# Recognition of a Charged Helical Surface on a YciE/YciF Family Protein

A helical surface rich in glutamate and arginine poses a chemical problem: its charges are already well served by water, and its small nonpolar residues offer little to grip. An antibody Fv faced such a site on a YciE/YciF family protein from Alphaproteobacteria. All structures here were computed, and every effect on binding was a call made from the modelled interface, not a measurement.

Target: MAHAEERLMEWLRDAHAMEQQAETMLSSLATRIENYPDVKAQIEAHLEETRRQASQLESCIQRRGGGTSTIKDLAGKFVAFGQGLSGIFVGDEIIKGALASYTFEQMEIASYRILIAAAEQVGDPETSAVCARILGEEEAMARWLAENLAPLTQRYLVREETPELEAQR

Starting Fv: VH: EVQLQQSGAELVRAGSSVKMSCKASGYTFTNYFMNWVKQRPGQGLEWIGYIFPYPGSTKYNEKFKGKTTLTVDKSSSTAYMQLRSLTSEDSAVYFCARNDFDDFFGAFDYWGQGTTLTVSS VL: DIQMTQTTSSLSASLGDRVTISCRASQDIYKLVNWYQQKPDGTVSLLIYYSSKLASGVPSRFSGSGSGTDYSLTISNLEQEDIATYFCQQIFSEPPTFGGGTKLEIK

Predicted starting complex, target first:
């Protein structure tokens, strides 16, 4: 019981750090997209969701007696993953950005399923409900990306073969 | 006490636009999402979208994009919904309803009384 | 979009009866189900949130249950004021969607 409460707190802090890194990645992608306005709009919308999710997790941590300074110490756990995206400048940046976003969403989905189960185990329906709403948002974003990867790839390849167009971002 | 007071019934011609209101009182207007919901006779409820009064961000059900514009006037604590290019399919009762993630886990805890819209050909 | 199905559109019962109204989601919605009551005058109010939690001021004869895809609202000891249409709603994924409603009438 005490161990389950400790793990829930640890995993809530990990998820908060994960969302802060997602915010960094999404902000970088949104700023760099020039020729794919539908993708840019989706990324920007999800960026706003990601900021709210971080705030909701912080509230869960505080309600359970946690401090915000520990949250900041954990932010670096996901930096290497995000830096791989923001540091890459290749001819297929839009494709690599979509790939990385989809992969990050899957990690987030798994994390929130774990948190829901842990919150239910310790009898914390408020945390369980918050995590379930976030899970719904992450699944919707992942579904959008999955449905759009193929047409985005084809748009990229057509643009790459068209001298008057820019394909990379 | 929380109240959402909606504007009165509207009878309008097809092809025109209408703008209806939802005046909020009894709570901090900028702390809650304002949702809009459509109910046609004999049909269920459909979510249209929401507006968060500050900074004014909106989200729309795909079915209603292009049909609907949501706005607010923060100084009067009033939300507005404009419907354009009206057809008989837009004849319905329209509700405003609020939510916030901290109250009732995000459920729509207070609803306006509804505004009946009738679109004549 | 997640579909919410209330297969019973109309239900007749006697005063004092126990009535159960069902709602099925097209996928797991993690108990993010609300129940609303719409009185004959059109007034809508929240009854149940998060599958089973009672909203403020709602009589204890109302209860909710369910998980996964299957959810229900139960009214024990039916009273005249319970004449209404009852809607389930999921708020797990946008757009939030409602069941088609179940109209409750007294015999």
């Amino acid at each position: 019981m005490a161990h389950a409460e400790e793990r829930l707190m640890e995993w809530l802090r990990d998820a908060h750090a994960m969302e802060q890194q997602a915010e960094t990645m999404l902000s970088s992608l949104a700023t760099r997209i020039e020729n794919y306005p539908d993708v840019k709009a989706q990324i920007e919308a999800h960026l706003e969701e990601t900021r709210r999710q971080a705030s909701q997790l912080e509230s869960c941590i505080q309600r359970r007696g946690g401090g915000t300074s520990t949250i900041k110490d954990l932010a670096g756990k996901f930096v290497a993953f995000g830096q791989g995206l923001s540091g890459i400048f290749v001819g297929d940046e839009i494709i690599k950005g979509a790939l990385a976003s989809y992969t990050f969403e899957q990690m987030e989905i798994a994390s929130y399923r774990i948190l829901i189960a842990a919150a239910e185990q310790v009898g914390d329906p408020e945390t369980s409900a918050v995590c379930a709403r976030i899970l719904g948002e992450e699944e919707a974003m992942a579904r959008w990306l999955a449905e759009n990867l193929a047409p985005l790839t084809q748009r990229y390849l057509v643009r790459e073969e068209t001298p008057e167009l820019e394909a990379q971002r | 006490e929380v109240q959402l007071q909606q504007s009165g019934a509207e009878l309008v011609r097809a092809g025109s636009s209408v703008k209806m209101s939802c005046k909020a009182s009894g709570y901090t207007f900028t702390n809650y999402f304002m949702n809009w919901v459509k109910q046609r006779p004999g049909q269920g409820l459909e979510w249209i979208g929401y507006i968060f009064p500050y900074p004014g961000s909106t989200k729309y059900n795909e079915k209603f994009k292009g049909k609907t514009t949501l706005t607010v006037d923060k100084s009067s604590s009033t939300a507005y919904m404009q419907l354009r290019s009206l057809t008989s399919e837009d004849s319905a009762v329209y509700f405003c309803a609020r939510n916030d993630f901290d109250d009732f886990f995000g459920a729509f805890d207070y609803w306006g009384q509804g505004t009946t819209l009738t679109v004549s050909s | 979009d997640i579909q919410m199905t209330q297969t019973t559109s109309s239900l007749s019962a006697s005063l004092g009866d126990r009535v159960t109204i069902s709602c099925r989601a097209s996928q797991d919605i993690y108990k993010l189900v609300n129940w609303y009551q719409q009185k004959p005058d059109g007034t809508v109010s929240l009854l149940i949130y998060y599958s089973s939690k009672l909203a403020s001021g709602v009589p204890s004869r109302f209860s909710g249950s369910g998980s996964g895809t299957d959810y229900s609202l139960t009214i024990s000891n039916l009273e005249q004021e319970d004449i209404a249409t009852y809607f389930c709603q999921q708020i797990f994924s946008e757009p939030p969607t409602f069941g088609g409603g179940t109209k409750l009438e007294i015999k």

Numbering runs sequentially along each chain; binder residues carry VH or VL, and unmarked residues are the target's. Initially, VL Y30, VL L32 and VL F92 surrounded A132, while VL Y50, VL K53 and VH F105 covered the stretch from P125 to A129. VH F101 lay against R52 and R133, and VH K59 formed a salt bridge with E49. Each design was compared with its parent, the best design up to that point.

## The VL loops

Applied to the starting Fv, VL K53T with VL I91E was predicted to disfavor binding. VL K53 had rested on P125 and VL I91 had grazed R133, but the variant could not be placed reliably. Threonine may have been too short, or glutamate costly to bury despite the nearby arginine; the pair did not separate these possibilities.

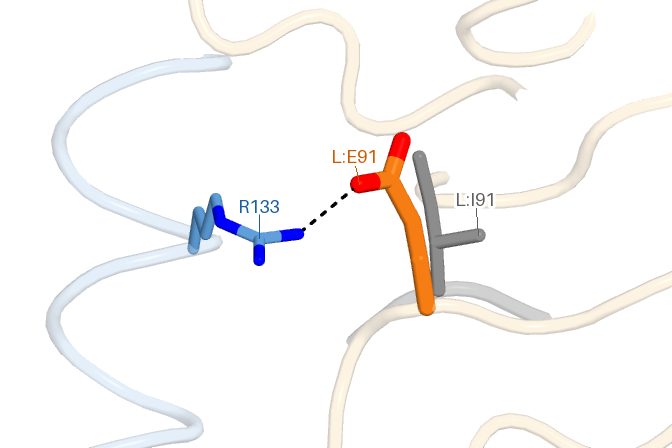
VL I91E beside R133, with the old side chain gray, the new one orange and target residues blue. In every panel, a dashed line is a polar contact in that particular model; a bond that most other predictions lack is treated as absent in the text.

The modelled interaction between the target and the VL Y30D variant suffered greatly. The tyrosine had covered I116, A132 and L135, and with aspartate no dependable pose emerged. A small, strongly hydrated carboxylate was presumably a poor cover for this nonpolar patch.

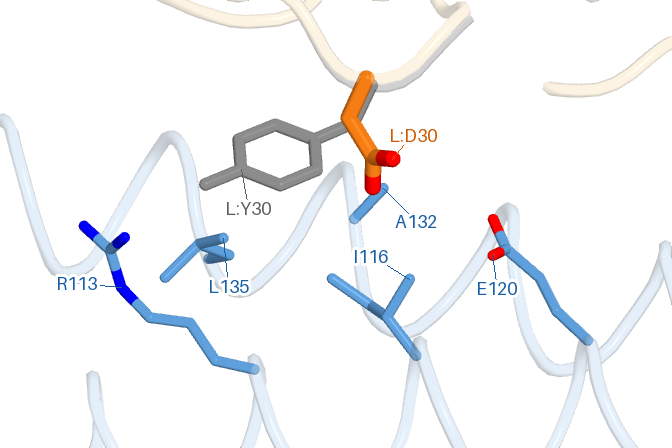
VL Y30D, overlaid on the parent's pose, near I116, A132 and L135.

## The VH loops and the region around A132

The variant carrying VH F52Y and VH F104P seemed, by prediction, to bind more strongly than the parent. Neither phenylalanine had made steady contact with the target, nor did the new tyrosine, but the proline packed against E126. Proline restricts the backbone and may have steadied CDR-H3, although neither mutation was tested alone. Both were carried forward.

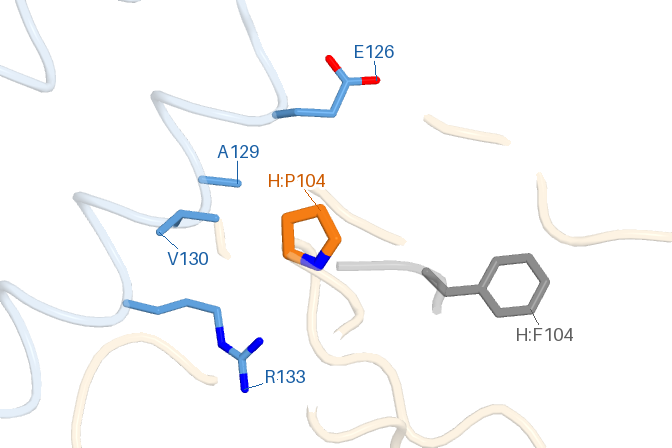
VH F104P near E126, A129, V130 and R133, with the old binder overlaid on the new pose.

Introduced into this new parent, VH F33Y with VL F92L was predicted to disfavor binding strongly. VH F33 had lacked a steady contact, whereas VL F92 had lain across A132, L135 and G136. The variant's placement was uncertain. Small residues leave room for a flat ring, which leucine may have replaced poorly, but the added VH hydroxyl could also have contributed.

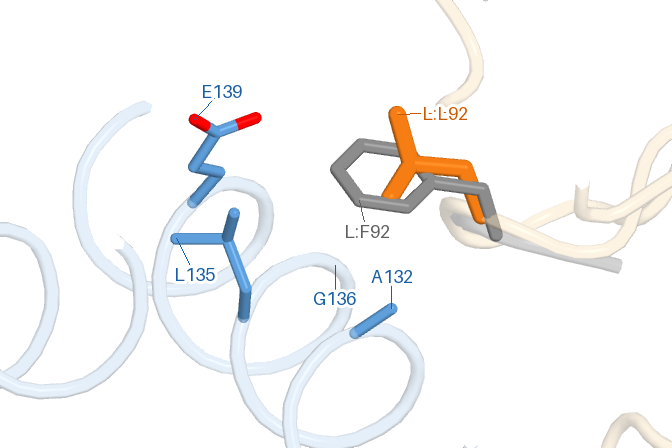
VL F92L, overlaid on the parent's pose, near A132, L135, G136 and E139.

The computed interaction benefited from VH F101D with VH F105Y. VH F101 had packed on R52, and the aspartate found no steady partner. VH Y105 kept the phenylalanine's contacts with P125, E126 and A129 and added a hydrogen bond to the E126 backbone. Keeping a ring while adding a polar bond was a plausible advantage, though the gain belonged to the pair, which passed into the parent.

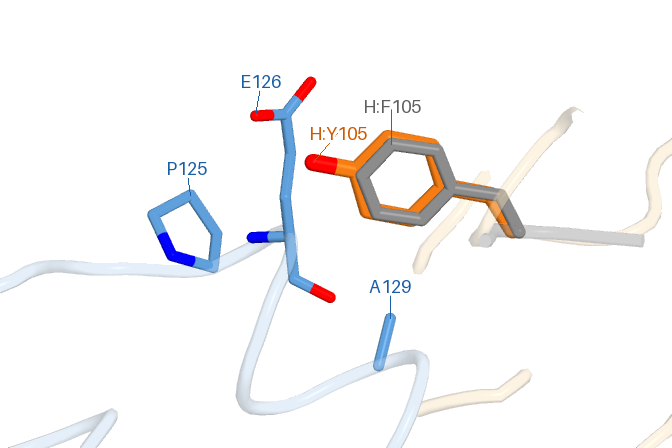
VH F105Y beside P125, E126 and A129.

## The P125 end of the helix and its neighbors

The VL K53N variant was expected to bind much less strongly than the parent. Lysine had packed against P125, while asparagine made no lasting contact. Lysine's long hydrocarbon stem probably supplied a reach that both asparagine and the earlier threonine lacked.

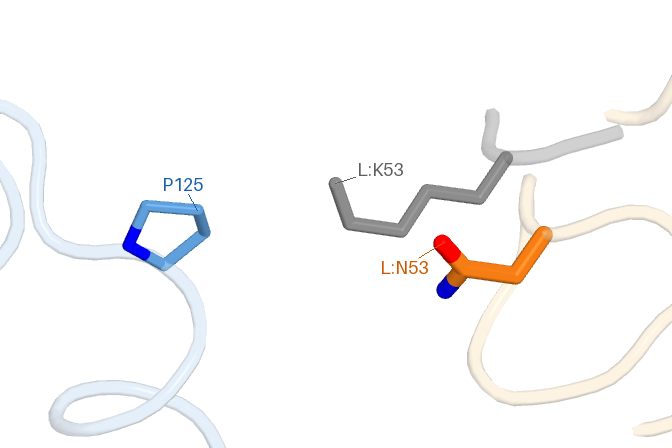
VL K53N beside P125.

VH Y105L was likewise predicted to disfavor binding heavily. The tyrosine had spanned P125, E126 and A129 and bonded to the backbone; the leucine variant had no trustworthy pose. Since phenylalanine had also packed here, the site appeared to need a broad ring, with hydrophobicity alone insufficient.

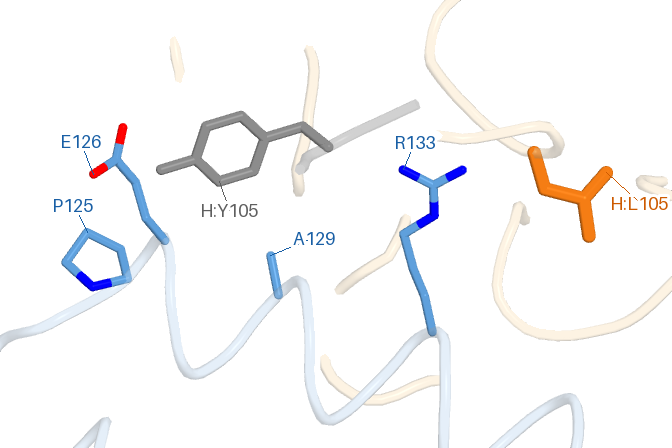
VH Y105L, overlaid on the parent's pose, near P125, E126, A129 and R133.

With VH P104R and VL F92W together, the modelled interaction suffered badly. VH P104 had touched E126 and hydrogen-bonded through its backbone to R133, and VL F92 had covered A132, L135, G136 and E139. No convincing arrangement replaced these contacts. Arginine may have loosened the loop or repelled R133, and tryptophan may have been too bulky, but neither could be blamed individually.

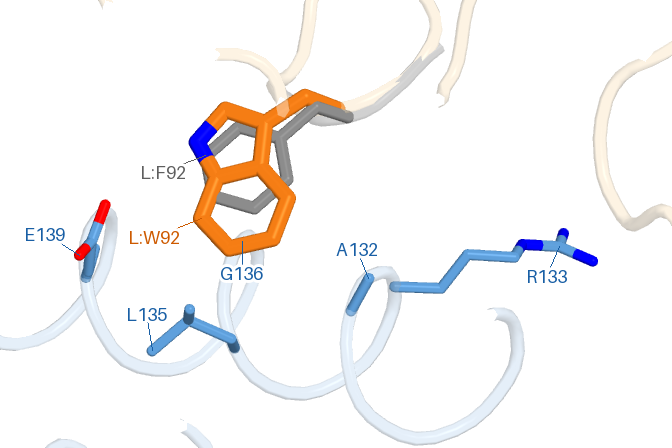
VL F92W, overlaid on the parent's pose, near A132, R133, L135, G136 and E139.

## The VL face along the helix

The VL L32V variant appeared, in the prediction, to bind about as strongly as the parent. Valine retained leucine's packing on A132 and R133. VL Y30 lost contact with A132 but gained a hydrogen bond to R113, and VL K31 formed a salt bridge with E120. These shifts may have balanced out, and the parent kept its leucine.

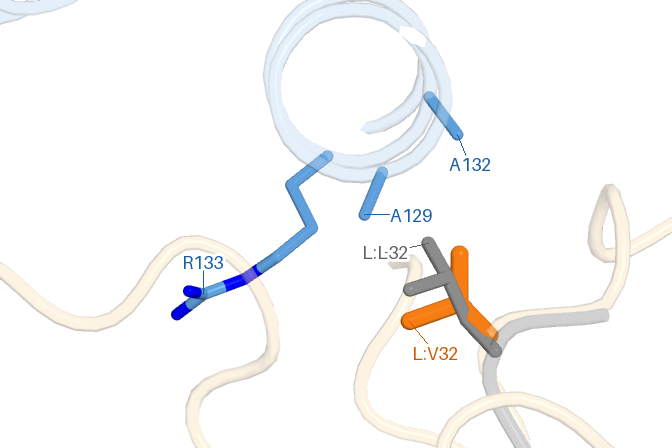
VL L32V beside A129, A132 and R133.

Applied to the parent, VL S93R was computed to disfavor binding sharply. Serine had only brushed R143, and the arginine variant could not be positioned with confidence. So slight a contact hardly explained the loss; crowding, or repulsion from R143, was a possible cause.

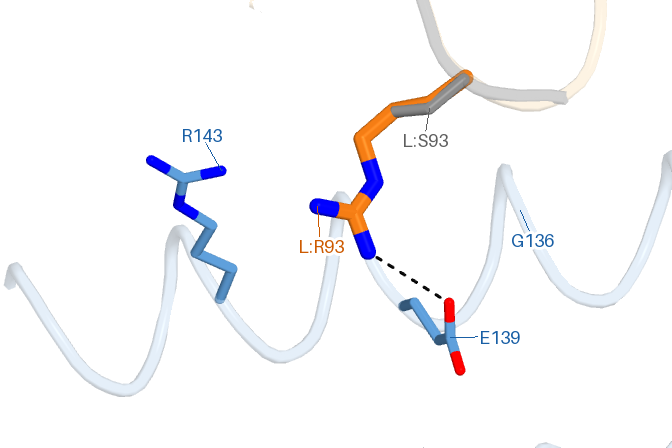
VL S93R near G136, E139 and R143.

The predicted interaction between the target and the variant with VL Y30L and VL Y50L suffered severely. VL Y30 had covered I116, A132 and L135, while VL Y50 had packed on P125 and A129 and hydrogen-bonded to S128. No reliable pose remained. Leucine preserved nonpolar character but offered neither a flat face nor a hydroxyl; each position's share of the loss was unresolved.

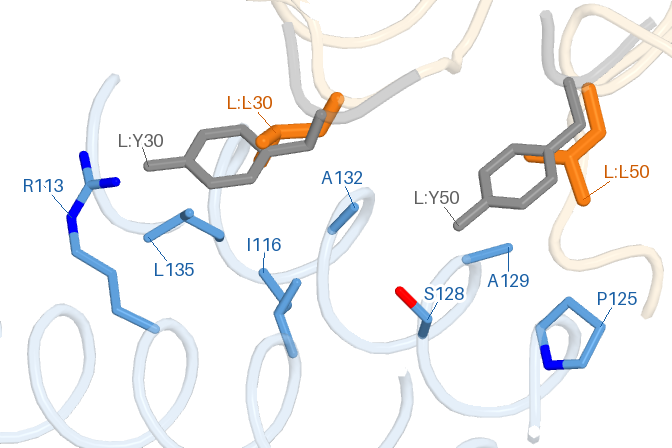
VL Y30L and VL Y50L near I116, P125, S128, A129, A132 and L135.

## CDR-H3, CDR-L2 and the stretch from P125 to R133

The VH Y105N variant was predicted to bind far less strongly than the parent. Asparagine left the tyrosine's site on P125, E126 and A129, instead touching R133 and hydrogen-bonding to E137, and VH P104 lost its packing on E126. The new polar bond apparently could not repay the loss of the ring.

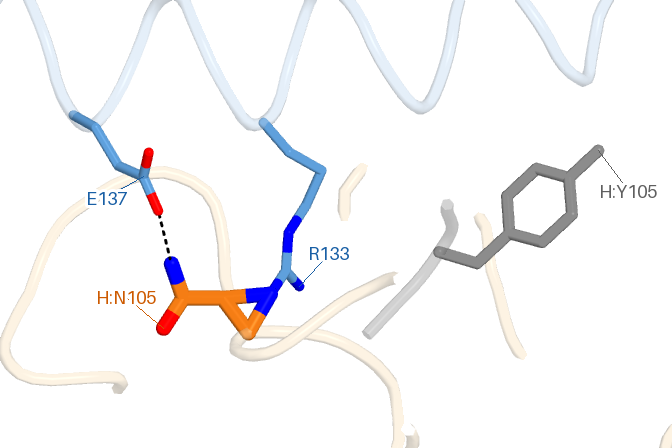
VH Y105N near R133 and E137, with the old binder overlaid on the new pose.

Added to the parent, VH N99W was calculated to favor binding. Asparagine had made no steady contact and tryptophan only skimmed R133, but VH D101 now formed a salt bridge with that arginine. The large ring may have acted indirectly, bracing the loop so that the aspartate met its partner. This design became the parent.

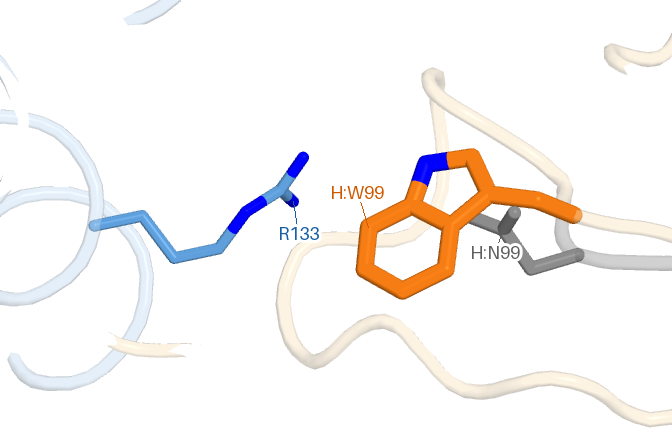
VH N99W beside R133.

The modelled interaction suffered greatly under VH Y105N with VH G106A. The tyrosine's packing on P125, E126 and A129 vanished, and asparagine found no steady substitute. Alanine packed on R133, which glycine had scarcely reached. The loss echoed that of VH Y105N alone, leaving the alanine's own effect unknown.

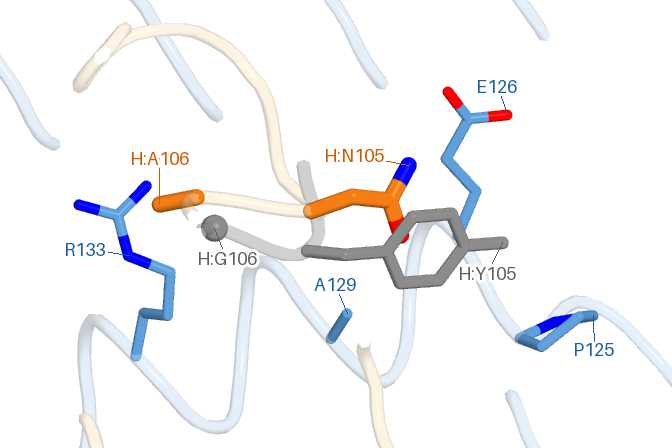
VH Y105N and VH G106A near P125, E126, A129 and R133.

The VL Y50V variant was expected to bind much more weakly than the parent. Valine kept neither the packing on P125 and A129 nor the hydrogen bond to S128, and VL K53 also lost touch with P125. As the earlier leucine had hinted, this position seemed to need tyrosine's reach, ring or hydroxyl.

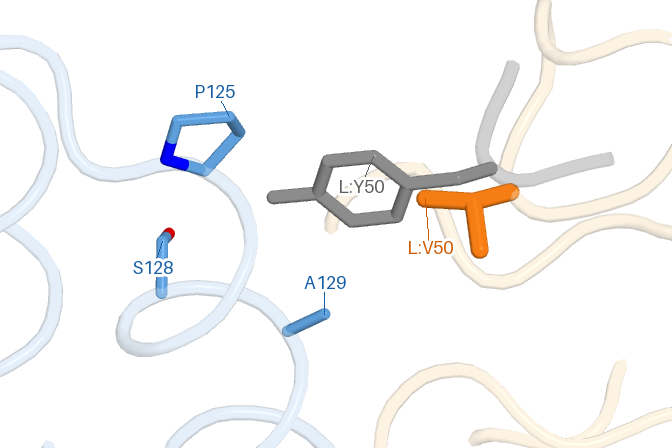
VL Y50V near P125, S128 and A129.

## The assembled interface

The best design overall carried VH F52Y, VH N99W, VH F101D, VH F104P and VH F105Y, with VL unchanged. It was predicted to bind far better than the starting Fv, with a confidently modelled interface.

Final Fv: VH: EVQLQQSGAELVRAGSSVKMSCKASGYTFTNYFMNWVKQRPGQGLEWIGYIYPYPGSTKYNEKFKGKTTLTVDKSSSTAYMQLRSLTSEDSAVYFCARWDDDDPYGAFDYWGQGTTLTVSS VL: DIQMTQTTSSLSASLGDRVTISCRASQDIYKLVNWYQQKPDGTVSLLIYYSSKLASGVPSRFSGSGSGTDYSLTISNLEQEDIATYFCQQIFSEPPTFGGGTKLEIK

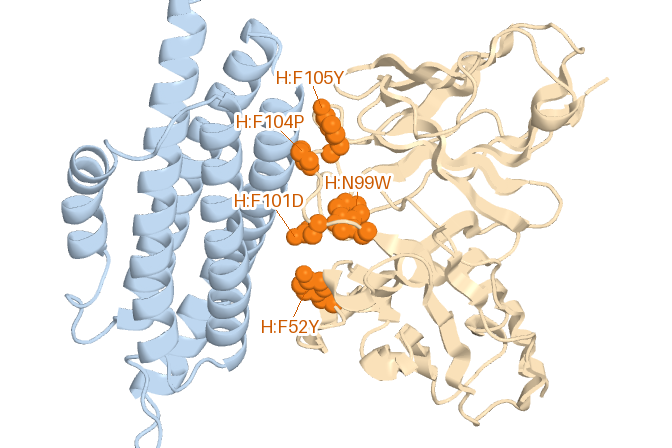
The final complex, with the target pale blue, the binder pale orange and side chains that differ from the start as orange spheres.

The predictions favored aromatic rings laid along the helix: VH Y105 over P125, E126 and A129; VL Y50 over P125 and A129, with its hydroxyl at S128; and VL Y30 over I116, A132 and L135. VL F92 covered A132 through E139, though its replacements were tested only in pairs. VL K53 seemed to need length to reach P125, while VL position 32 accepted leucine or valine.

R133 was the polar focus, held by the VH D101 carboxylate and the backbones of VH D103 and VH P104, with VH W99 perhaps supporting the loop. VH K59 retained its salt bridge with E49, whose worth went untested. The predictions argued against trading the contact rings for aliphatic or small polar side chains, shortening VL K53, or placing arginine at VL position 93. They favored polar bonds that came with the aromatic packing intact.